Substitutions in a nanobody against a clan AA aspartic protease

The target is a clan AA aspartic protease from a Bacteroidales bacterium.

Target sequence: MEVIIPIEIVQLEDEHNLHPIVDAKLNGEPIRLVVDTGASHTCIDRKNVKSLIKKNPEDVTNDVVMGIGSRSMKNTILTIKEISIGDLIINDYPVVALKITHINKALKLLGLHAINGLLGSDILFKYNAIIDYKNRCLTFNI

Starting nanobody, numbered sequentially rather than by an antibody scheme: EVQLVESGGGLVQAGGSLRLSCVASGISLRNYALAWYRQPPGNERDWVATIVRTSAVYADSVKGRFTVSRDNAKNTLYLQMNSLEPEDTATYYCWDINDKIWGQGTLVTVSS

Predicted structure:
Amino acid sequence: MEVIIPIEIVQLEDEHNLHPIVDAKLNGEPIRLVVDTGASHTCIDRKNVKSLIKKNPEDVTNDVVMGIGSRSMKNTILTIKEISIGDLIINDYPVVALKITHINKALKLLGLHAINGLLGSDILFKYNAIIDYKNRCLTFNI
Amino acid sequence: EVQLVESGGGLVQAGGSLRLSCVASGISLRNYALAWYRQPPGNERDWVATIVRTSAVYADSVKGRFTVSRDNAKNTLYLQMNSLEPEDTATYYCWDINDKIWGQGTLVTVSS
């Protein structure tokens, strides 16, 4: 079964720094994710996590505050009740809460809309993703 | 057998508008991922737009001028082309991303 979602290609800084952006939802709230094969874990902007907890505290479970990967970073792992990307529905999924202010500051200087996180190789690999630059879509094979 | 048939092409002056149609048979387009491509004379096919359900993305060269839509009751994909430029001259194809099927194409010629 294929799930297909359109992607927007956004250029950052130089002409070869191209990033696919996909629209998704966390517990029904719209978010924008950069498709990032270099990210080991799917990450959500700390501001979005705070907003989700405030609106529906029972839909987010705090697991642990610990460093993941870089020793210069401290991250919170949170279990999100529902992540949807088109027709792909993922329940009770751990994500890393991350501060991405620097990325969004750069996007704002280019007149581009903010992003809310990174769609990492954890989800991309688990659901057999195909990034289709030609057709401007992301395909999951479930 | 799945088939896609484009129509609505023709000759138009710069600044004009055309609406292209792509009628599908053998399938229901309701949940399909669909795209428009165009092939300028002597060139390769270039991506124009992709639509999945109600979400669409567009090539920078057509953004703000072209709109993709669908009518599921008529099993038809549309491309509304406004503010046409001579550089829009091409054969336009609809593409079924799910089944990997091309239509036959419809020629659009934009004169100065």

Every structure and every change in binding described here comes from prediction, not measurement.

1. Q: What happens when the nanobody's CDR2 loop has serine 55 changed to tryptophan? A: The mutant is predicted to bind worse, so the starting design remains the current lead. Ser55 rests against the target's Pro6, and tryptophan keeps that contact while also reaching the target's Gly86. The added contact brings no benefit, perhaps because such a large ring is awkward to accommodate here.

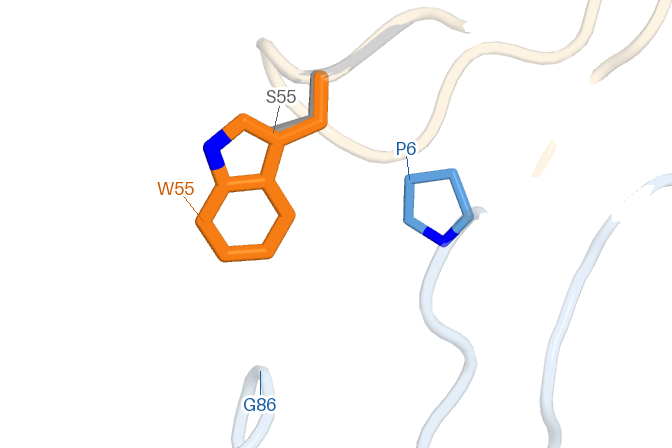
Serine 55 to tryptophan beside Pro6 and Gly86, with the old side chain gray, the new one orange and target residues blue. The close-ups each come from a single predicted structure, whose polar contacts are dashed; some don't hold up in repeat predictions, and the text doesn't count them.

2. Q: How does valine 57 to tyrosine, also in CDR2, fare? A: Predicted affinity falls sharply, and the substitution is dropped. Val57 lies against the target's Pro6 and Ile7, a good nonpolar match. The mutant cannot be placed reliably on the target, which suggests that tyrosine's ring is too large for the space valine fills.

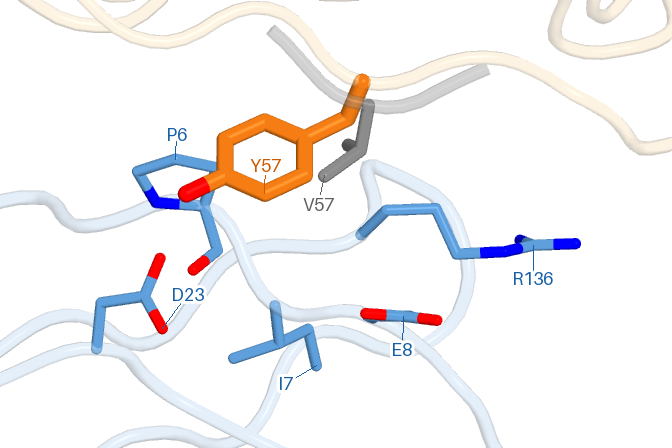
Valine 57 to tyrosine, overlaid on the lead's pose, near target Pro6, Ile7 and Glu8.

3. Q: What about serine 55 to asparagine? A: Predicted binding is about the same, and the lead stands. Asparagine sits against the target's Pro6 just as serine does. A modestly larger polar side chain seems to be tolerated without adding anything.

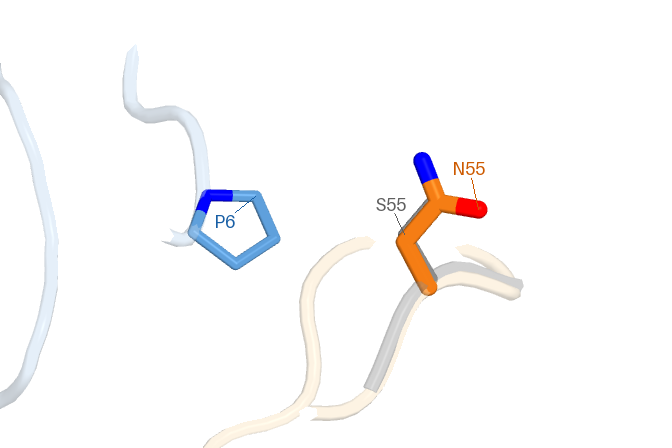
Serine 55 to asparagine, with target Pro6.

4. Q: What follows from arginine 53 to methionine in CDR2? A: This mutant is expected to be a much weaker binder and is set aside. Arg53 forms a salt bridge with the target's Asp87. Methionine is also long and flexible but carries no charge, and no dependable complex emerges with it. The likely lesson is that the positive charge matters here.

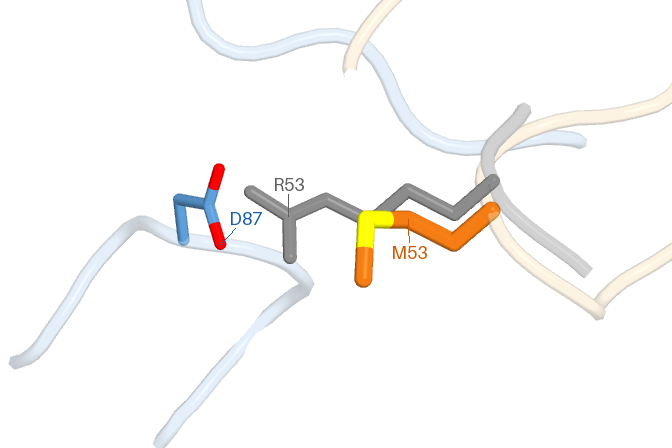
Arginine 53 to methionine, with target Asp87.

5. Q: And valine 52 to threonine, next door? A: Predicted affinity rises, and this mutant becomes the current lead. Val52 packs against Ile4 and Pro6 on a target strand. Threonine keeps both and adds the target's Ile5, while the nanobody's Ser55 eases away from Pro6. Threonine has nearly valine's shape with a hydroxyl replacing one methyl, which may suit a strand that offers polar backbone groups among nonpolar side chains.

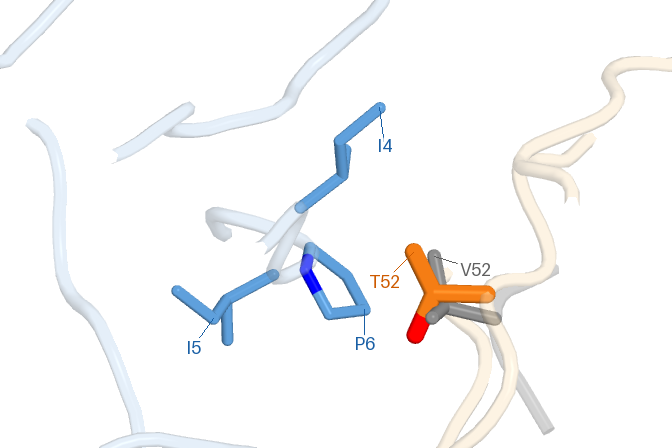
Valine 52 to threonine, with target Ile4, Ile5 and Pro6.

6. Q: What does threonine 50 to serine do in CDR2? A: The mutant is predicted to bind far worse, so Thr50 stays. Thr50 makes a hydrogen bond to the backbone of the target's Asn135. Serine retains a hydroxyl, yet the model finds no convincing way to dock the mutant. Threonine's methyl may fill a small space or hold the hydroxyl in the orientation needed.

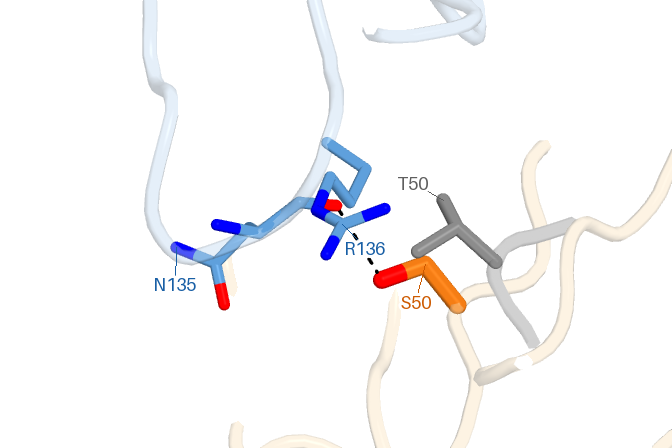
Threonine 50 to serine, with target Asn135 and Arg136.

7. Q: How does the same position respond to threonine 50 to arginine? A: Predicted affinity drops steeply, and the lead is unchanged. The hydroxyl is replaced by a long, positively charged side chain, and the mutant's placement is uncertain. Arginine probably cannot reproduce the short link to the target's Asn135 backbone, and the target's nearby Arg136 might repel it.

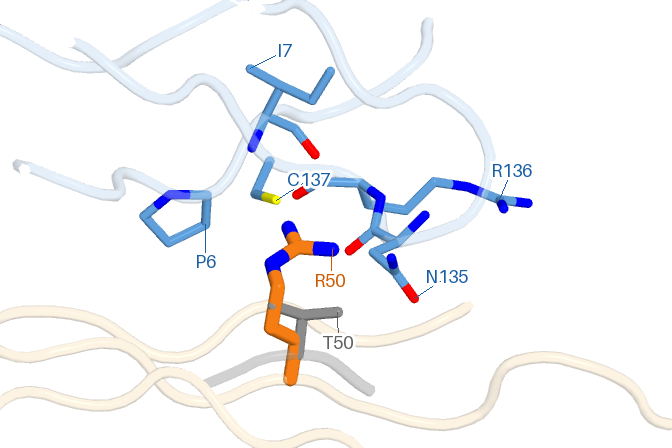
Threonine 50 to arginine, overlaid on the lead's pose, near target Asn135, Arg136 and Cys137.

8. Q: In CDR3, what is the effect of isoleucine 97 to leucine? A: The mutant is expected to be a weaker binder and is not kept. Ile97 packs against the target's Asn135, whereas leucine touches Ile4 and Cys137 as well. The contacts do not explain the loss, though isoleucine's branching close to the backbone may suit the loop better.

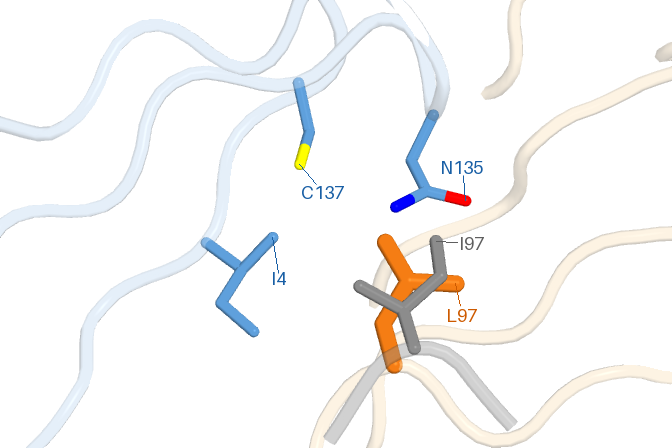
Isoleucine 97 to leucine, with target Ile4, Asn135 and Cys137.

9. Q: What about isoleucine 97 to aspartate? A: It is predicted to bind much worse, and Ile97 remains. A charged group replaces the nonpolar surface that meets the target's Asn135, and no reliable binding arrangement is found. Burying that charge is probably costly, especially with the target's Asp132 nearby.

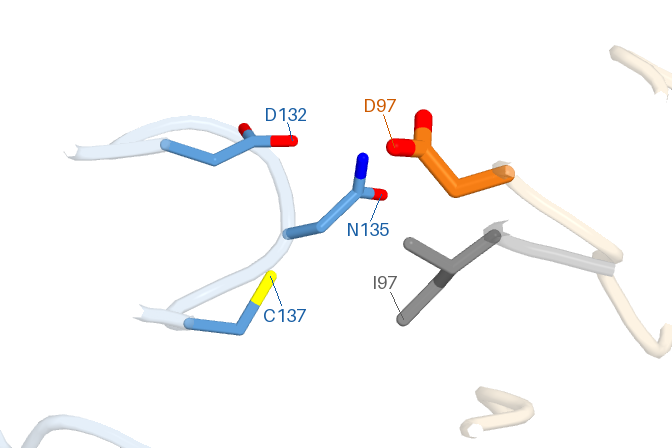
Isoleucine 97 to aspartate, overlaid on the lead's pose, near target Asp132, Asn135 and Cys137.

10. Q: What comes of pairing alanine 56 to methionine in CDR2 with tryptophan 95 to leucine in CDR3? A: Predicted affinity is essentially unchanged, and neither substitution is carried forward. Position 56 only grazes the target's Pro6, before and after. Trp95 hydrogen-bonds to the target's Asn135, which leucine merely brushes. That bond may be dispensable, although the paired substitutions could be offsetting each other.

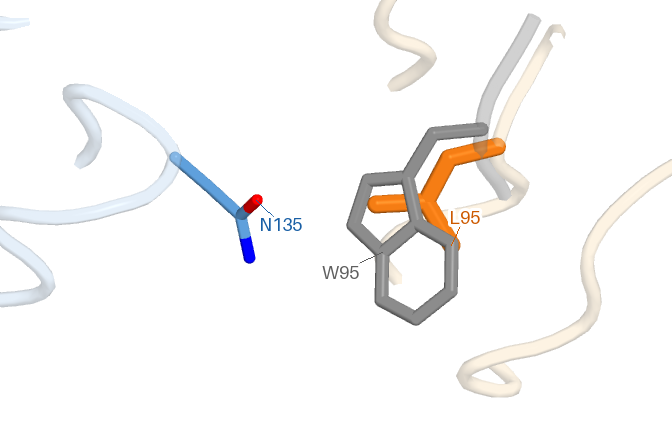
Tryptophan 95 to leucine, with target Asn135.

11. Q: How does tyrosine 32 to asparagine in CDR1 fare together with threonine 54 to serine in CDR2? A: The mutant is predicted to bind better and becomes the current lead, carrying both substitutions along with Thr52. Neither residue at position 32 makes lasting contact with the target. Thr54 packs against the target's Gly86, while the smaller serine only skims Ile5 and Pro6. These contacts do not account for the gain, and neither substitution can be credited alone.

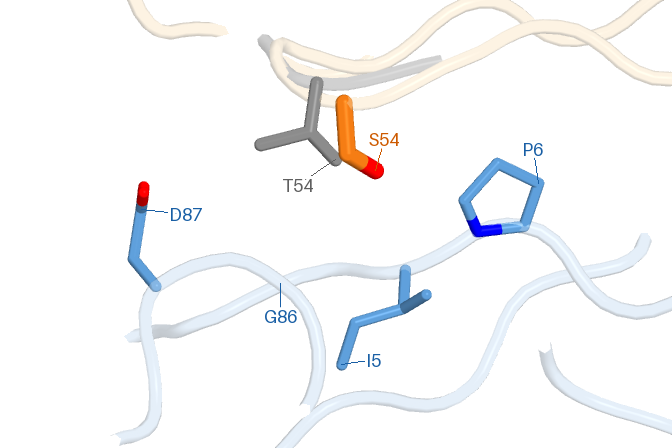
Threonine 54 to serine, with target Ile5, Pro6, Gly86 and Asp87.

12. Q: What happens with threonine 50 to isoleucine plus asparagine 98 to arginine in CDR3? A: Predicted affinity falls a long way, and both are discarded. In the lead, Thr50 bonds to the target's Asn135 backbone and Asn98 lightly touches the target's Glu2 and Ile4. The mutant has no trustworthy docked structure. Isoleucine is branched like threonine but lacks its hydroxyl, a plausible cause, though Arg98 could also contribute.

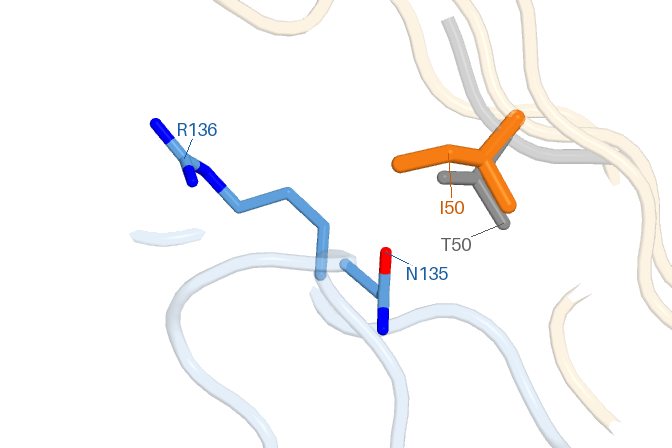
Threonine 50 to isoleucine, overlaid on the lead's pose, near target Asn135 and Arg136.

13. Q: What does serine 55 to glycine do? A: This mutant is expected to be a stronger binder and takes over as the current lead. Ser55 by now makes only glancing contact with the target's Pro6, as does glycine, so no new contact explains the result. Glycine may let the CDR2 turn adopt a more comfortable shape. That would fit the earlier mutants, in which asparagine is neutral and tryptophan unfavorable.

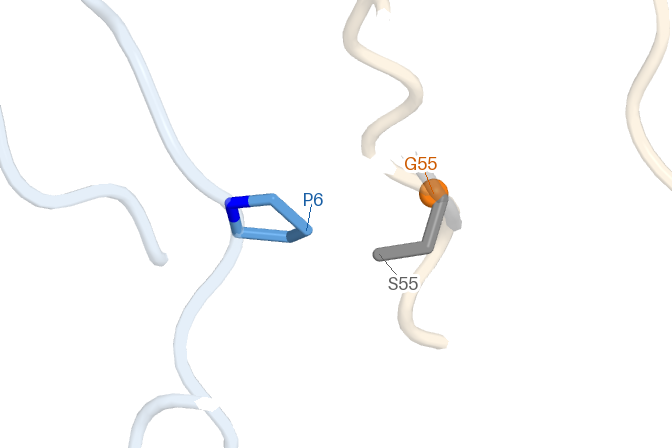
Serine 55 to glycine, with target Pro6.

14. Q: How about threonine 52 to isoleucine combined with valine 57 to tyrosine? A: The pair is predicted to bind far worse, and the lead holds. In the lead, Thr52 hydrogen-bonds to the backbone of the target's Ile4 and packs along Ile4, Ile5 and Pro6, while Val57 rests on Pro6. The mutant cannot be positioned with confidence. Isoleucine cannot make that side-chain bond, but Tyr57 alone causes a large predicted loss in mutant 2, so the effect of Ile52 is unresolved.

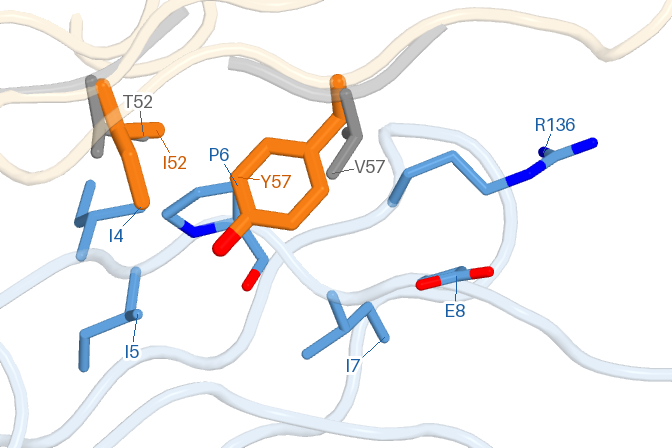
Threonine 52 to isoleucine and valine 57 to tyrosine, overlaid on the lead's pose, near target Ile4, Ile5, Pro6 and Ile7.

15. Q: What is the effect of threonine 50 to leucine? A: A much weaker binder is expected, and Thr50 is retained. Leucine offers no hydroxyl to the target's Asn135 backbone, and the modelled complex is again unreliable. Taken with serine, arginine and isoleucine, this suggests that the site needs both threonine's hydroxyl and its compact, branched shape.

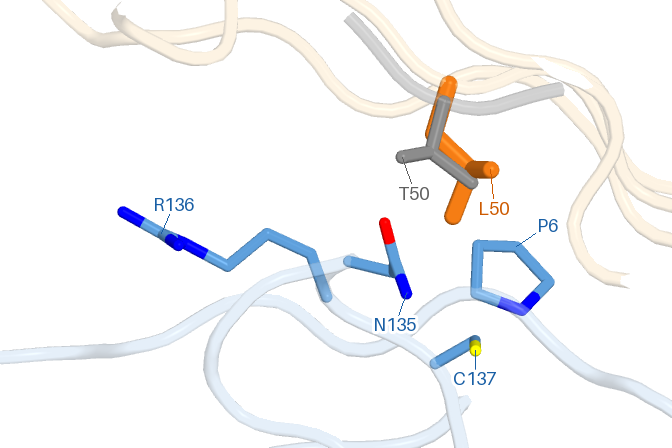
Threonine 50 to leucine, overlaid on the lead's pose, near target Pro6, Asn135, Arg136 and Cys137.

The best design overall is mutant 13, which carries tyrosine 32 to asparagine, valine 52 to threonine, threonine 54 to serine and serine 55 to glycine. It is predicted to bind far better than the starting nanobody, and its interface is modelled with confidence.

Final sequence: EVQLVESGGGLVQAGGSLRLSCVASGISLRNNALAWYRQPPGNERDWVATITRSGAVYADSVKGRFTVSRDNAKNTLYLQMNSLEPEDTATYYCWDINDKIWGQGTLVTVSS

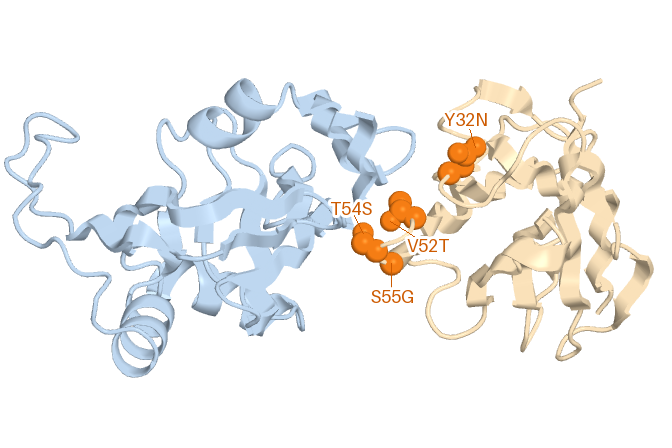
The final complex, with the target pale blue, the nanobody pale orange and side chains that differ from the start as orange spheres.

The predictions favor a binder that reaches the target's Ile4 to Pro6 strand, its Asp87 and its Lys134 to Cys137 segment together. Along the strand, they favor compact side chains: threonine at nanobody position 52 to pack and bond to the backbone, and valine at 57 against Pro6. Opposite Asp87, they favor the positive charge of Arg53. At Asn135, they favor threonine at 50 for the backbone hydrogen bond and isoleucine at 97, which also packs against Cys137. Glycine is preferred at 55, and Asn32 and Ser54 are supported only as a pair.

The nanobody's Ala33 meets the target's Ile4, its framework Tyr37 bonds to Lys134 and Asn135, and its Trp47 lies against Arg136, but none of these is varied. Trp95's bond to Asn135 may be less important.

The predictions argue against large aromatic rings at 55 or 57, losing the charge at 53, leucine or aspartate at 97, and every replacement tried at 50. On this surface, they favor small, well-fitted side chains over ones that simply touch more of the target.